# Changing a nanobody against a MarR family regulator

Target, a MarR family DNA-binding transcriptional regulator from Alphaproteobacteria: MLATLFNTVPALVHDITRQVRYRFDARTRTIGVTRPQWRVLLVIARLDRPSQSEVAELLEVERITLCRMVDRLAEIGLVERRADPADRRVWRLHLTDKALPLIDRLSAIGEELESELLSVLTLEERDTLTDLLTRLRAGMASRDEDSAAADRNRAVA

Starting nanobody: EVQLVESGGGLVQPGGSLRLSCAASGRISNLNAMGWFRQAPGKGRELVASILTRFDVKYYPDSVEGRFTISRDNAKRMVYLQMNSLRAEDTAVYYCAAMKGIAEPDSVAYWGQGTQVTVSS

The site is mostly helical, spanning target residues L42 to R49 and D97 to E114, and mixes hydrophobic and charged side chains. The binder meets it mainly through CDR2 and CDR3. Numbering is sequential along each chain, not an antibody scheme.

All structures and binding effects here are a model's estimates, not measurements. Each variant is built on, and compared with, the working design, the best so far.

## N32H

How does binding shift, if at all, with N32H?

Prediction: It shifts downward. In CDR1, N32 only grazes target S107, A108 and E111. Histidine rests against A108 and hydrogen-bonds to E111, but binder R54 loses its salt bridge to E111, suggesting competition for that glutamate.

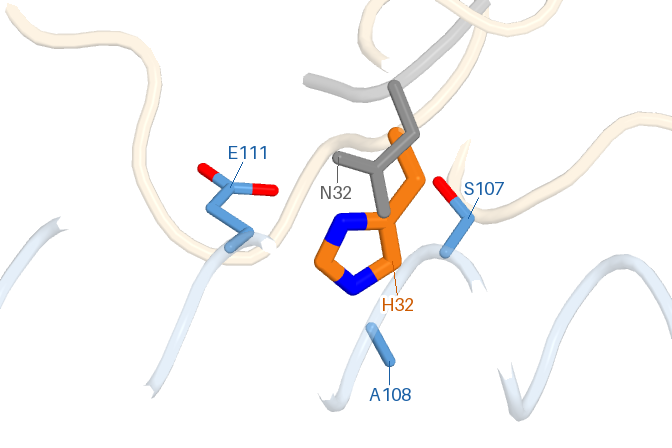
N32H near target S107, A108 and E111, with the old side chain gray, the new orange and the target blue. Each close-up shows one of several predicted models, with close polar atoms joined by dashes; the description keeps to bonds found in a majority of the models.

## N32L/R54H/D56R/I102L

Does N32L/R54H/D56R/I102L tighten or loosen the modelled complex?

Prediction: It loosens it greatly, leaving no reliable placement. CDR2 gives up the salt bridges from R54 to target E111 and E114 and from D56 to target R46, where a new arginine could be repelled. No single change can be blamed.

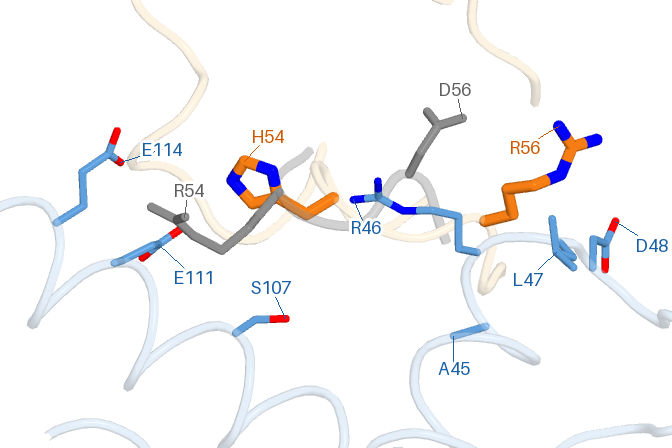
R54H and D56R near target R46, E111 and E114.

## D56P

Which binds more strongly, D56P or the working design?

Prediction: The working design, by far. The model cannot settle on a complex. Proline removes the salt bridge to target R46 and restricts the backbone, which may distort CDR2.

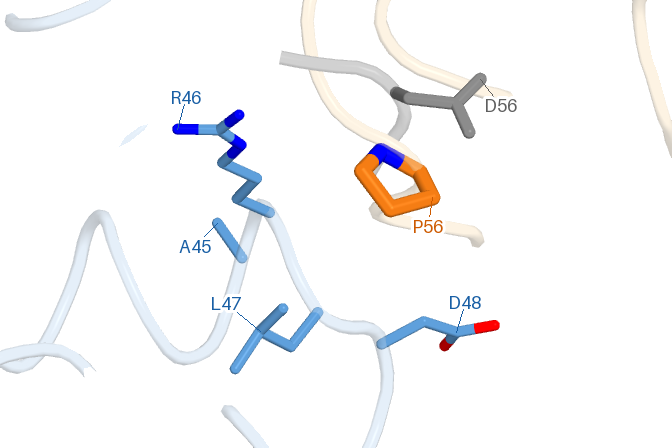
D56P beside target A45 to D48.

## L52K

What happens to binding with L52K?

Prediction: It drops sharply, and the binder's position becomes uncertain. L52 in CDR2 lies against target I103 and S107, where a long, charged side chain may be hard to bury.

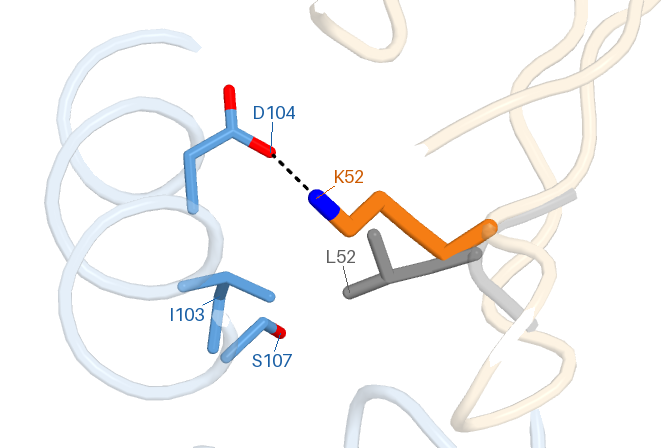
L52K near target I103, D104 and S107.

## R27G/N32H/R54N/G101N

Is the modelled complex tighter or looser with R27G/N32H/R54N/G101N?

Prediction: Much looser, with no dependable arrangement. The variant removes the side chains behind R27's contact with target L123 and R54's salt bridges, and alters G101 near target D104. It also includes N32H, already unfavorable alone.

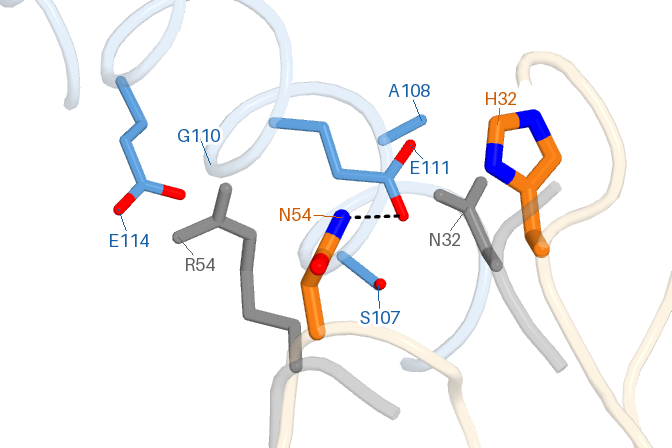
R54N and N32H near target S107, E111 and E114.

## R54F

How does R54F rank against the working design?

Prediction: They look about equivalent, so R54 stays. Arginine's salt bridges and its hydrogen bond to the target G110 backbone give way to a ring lying over G110, E111 and E114. Binder D56 also stops leaning on R46. Surface coverage apparently can substitute for charge pairing here.

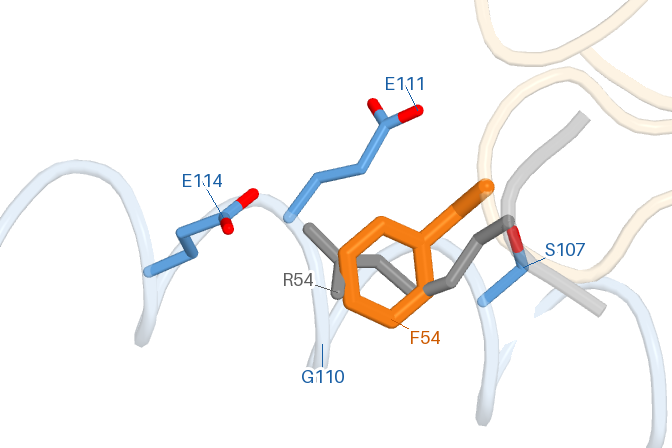
R54F near target G110, E111 and E114.

## L52N

Which way does binding move, if at all, with L52N?

Prediction: Upward, and this becomes the working design. Asparagine trades leucine's nonpolar contacts for a hydrogen bond to target S107. Binder N32 now bonds to S107 too, while V57 reaches target I103. A compact polar group seems to suit this serine.

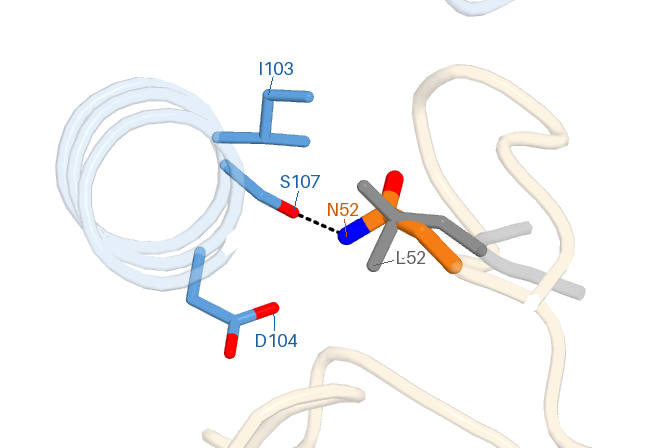
L52N near target I103, D104 and S107.

## N30G/D56G/V57A/A103S

In the model, does N30G/D56G/V57A/A103S tighten or loosen the complex?

Prediction: It tightens it, and all four changes carry forward. In CDR3, S103 keeps alanine's contacts with target L100, P101 and D104 and adds a hydrogen bond to D104. Position 30 still only brushes E111.

In CDR2, G56 gives up contact with R46, and A57 leaves A45 but keeps I103. Binder F55 gains a backbone hydrogen bond with R46, K58 a salt bridge to target D48, and N52 contact with I103. Smaller residues may let the loop settle, though no change is isolated. Since D56 proves replaceable, proline's earlier effect probably reflects backbone shape.

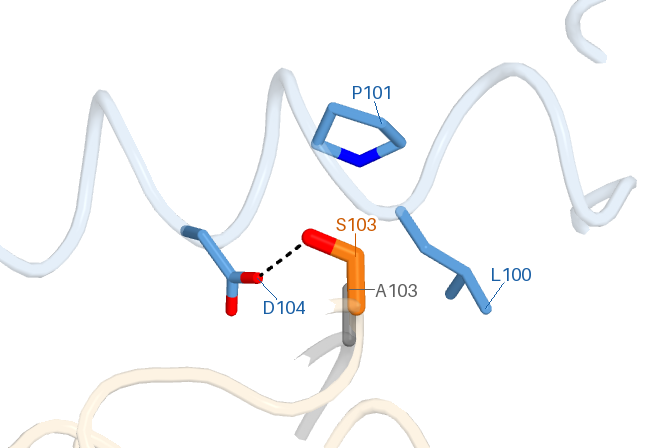
A103S beside target L100, P101 and D104.

## G30N/N32Q/A57V/P105A

Which is the stronger binder, G30N/N32Q/A57V/P105A or the working design?

Prediction: The working design. N30 and Q32 add hydrogen bonds to target E111, V57 regains A45, and position 105 still makes no lasting contact. However, F55 loses its bond to R46, N52 leaves I103 and R27 leaves L123. Extra hydrogen bonds need not improve the overall fit.

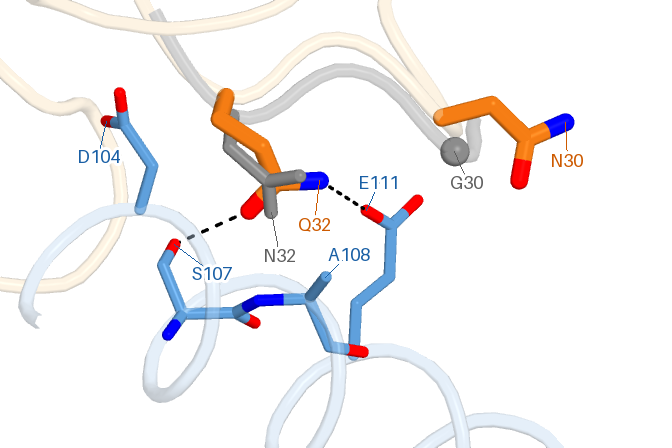
N32Q and G30N near target S107, A108 and E111.

## N52W

How does binding respond to N52W?

Prediction: It weakens. Tryptophan keeps target I103, reaches L100 and hydrogen-bonds to D104, and neighboring residues gain contacts with A45 and R46. Yet positions 52 and 32 both lose their hydrogen bonds to S107, which the additions apparently cannot offset.

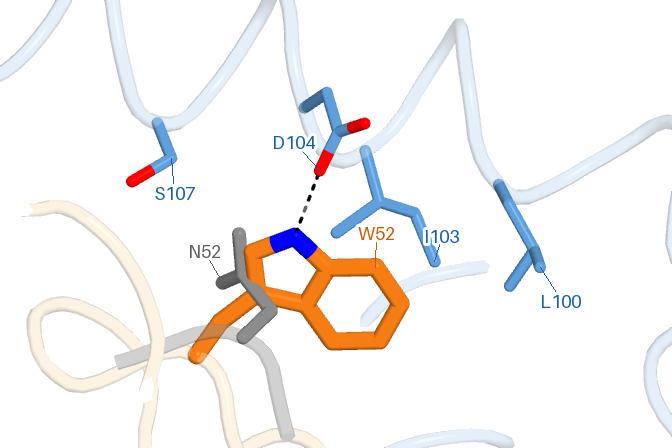
N52W among target L100, I103, D104 and S107.

## N32L

Does the modelled complex tighten or loosen with N32L?

Prediction: It loosens greatly. Leucine still touches target S107 and A108 but cannot form asparagine's hydrogen bond. The F55 bond to R46, its contact with I103 and the K58 salt bridge to D48 also vanish, suggesting that position 32 helps seat CDR2.

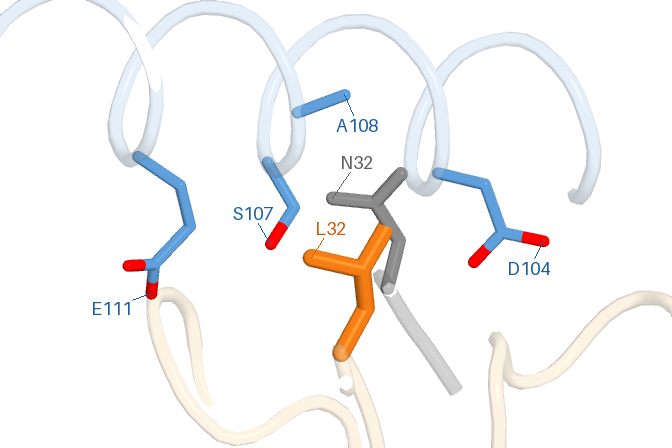
N32L near target S107, A108 and E111.

## F55L

Between F55L and the working design, which binds more strongly?

Prediction: The working design. Leucine touches the same target residues, L42, I103, L106 and S107, but the backbone bond to R46 goes, while G30 gains one to E111. The larger ring probably fills this mostly hydrophobic patch better.

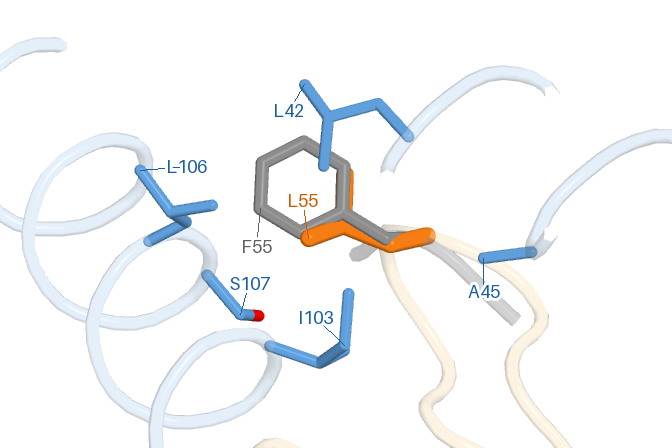
F55L among target L42, I103, L106 and S107.

## G30R/N32G/R54H/I102V

Does binding shift with G30R/N32G/R54H/I102V?

Prediction: It falls steeply, and no credible complex emerges. The variant removes N32's bond to target S107 and R54's salt bridges, adds bulk near E111 and shortens I102 beside L100. Their separate effects are unknown.

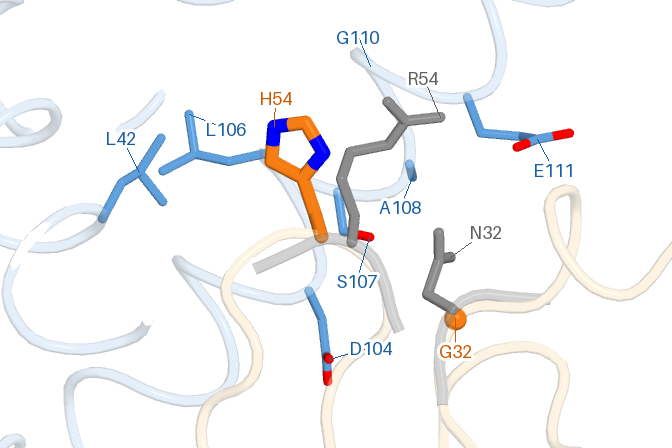
R54H and N32G near target S107 and E111, superimposed on the earlier design's pose.

## F55L/Y59A/G101F/I102P

What does F55L/Y59A/G101F/I102P do to the modelled complex?

Prediction: It loosens it severely, leaving the placement unresolved. Besides the unfavorable F55L, it removes Y59's ring from target L100 and puts a ring near D104. Proline also lacks the backbone NH that I102 presumably offers D104.

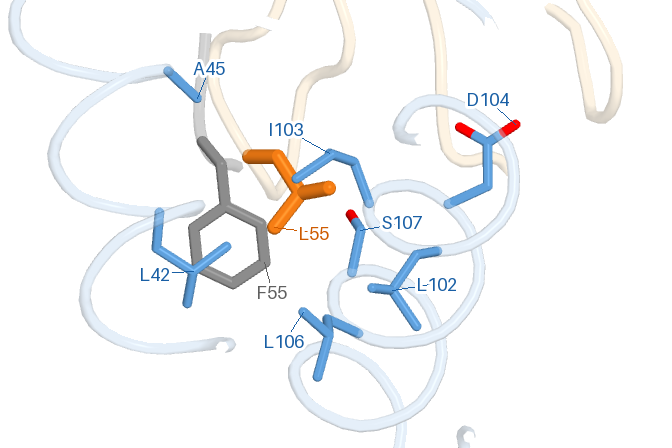
F55L near target L42, I103 and L106, superimposed on the earlier design's pose.

## G101K

Where does G101K rank against the working design?

Prediction: The variant appears stronger and is carried forward. Glycine in CDR3 hardly reaches target D104, whereas lysine rests against it. Opposite charges may help, although no salt bridge appears. G30 gains a backbone bond to E111, while the R27–L123, N32–A108 and F55–I103 binder–target contacts lapse.

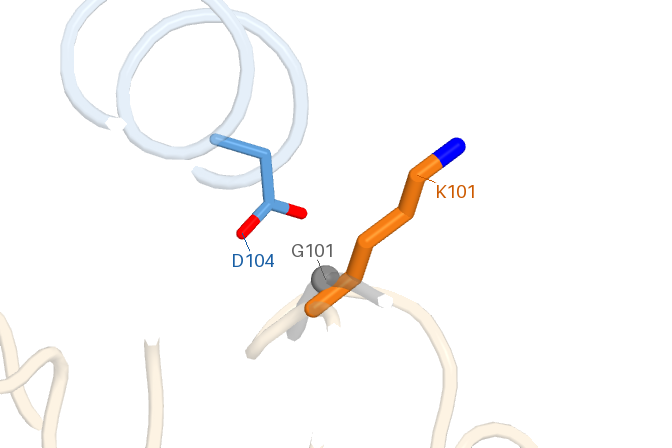
G101K beside target D104.

## N32P/N52R/R54F/K101R

How does binding move with N32P/N52R/R54F/K101R?

Prediction: Far downward, with no trustworthy binding position. Both asparagines facing target S107 are replaced, a plausible cause given the earlier single changes there. R54F was neutral alone in the starting design, and K101R keeps its charge near D104, but neither is isolated here.

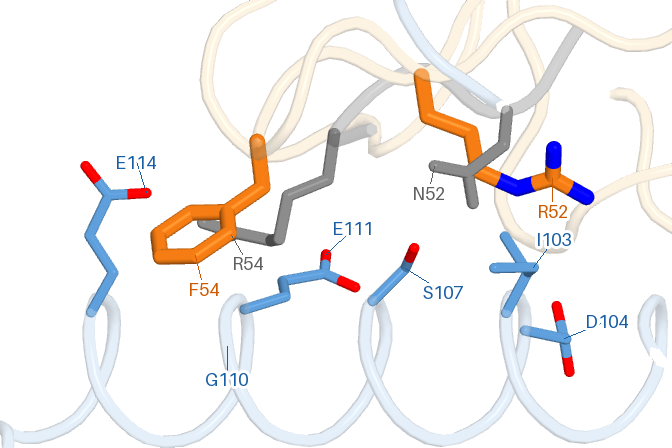
R54F and N52R near target I103, S107, E111 and E114.

## The final design and what the target wants

The best design carries N30G/L52N/D56G/V57A/G101K/A103S. It is predicted to bind far better than the start, with a confidently modelled interface.

Final sequence: EVQLVESGGGLVQPGGSLRLSCAASGRISGLNAMGWFRQAPGKGRELVASINTRFGAKYYPDSVEGRFTISRDNAKRMVYLQMNSLRAEDTAVYYCAAMKKISEPDSVAYWGQGTQVTVSS

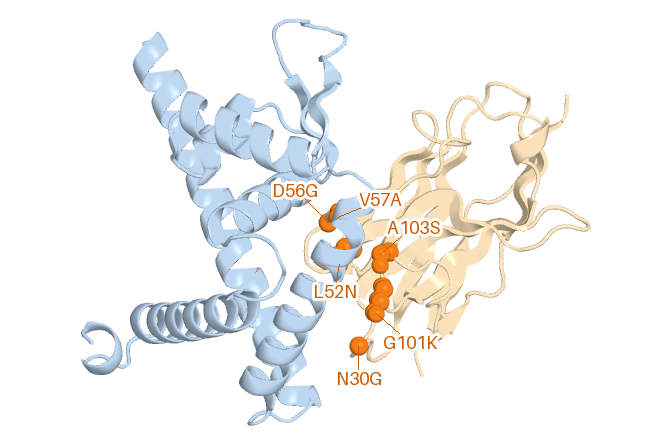
The final complex, with the target pale blue, the binder pale orange and changed side chains as orange spheres.

The predictions favor compact, polar asparagines at binder positions 32 and 52, facing target S107, and phenylalanine at 55 against L42 and L106. Around target D104, they favor lysine at 101 and backbone hydrogen bonds from 102 and 103, while Y59, I102 and S103 cover L100. Serine at 103 and small residues at 30, 56 and 57 are supported only as a group.

Binder K58 and framework E65 pair with target D48 and R49, though neither was varied. Position 54 accepts arginine or, in the starting design, phenylalanine over G110, E111 and E114.

The predictions argue against histidine or leucine at 32, lysine or tryptophan at 52, leucine at 55 and proline at 56. They also caution against gaining contacts at the expense of the hydrogen bonding around target S107.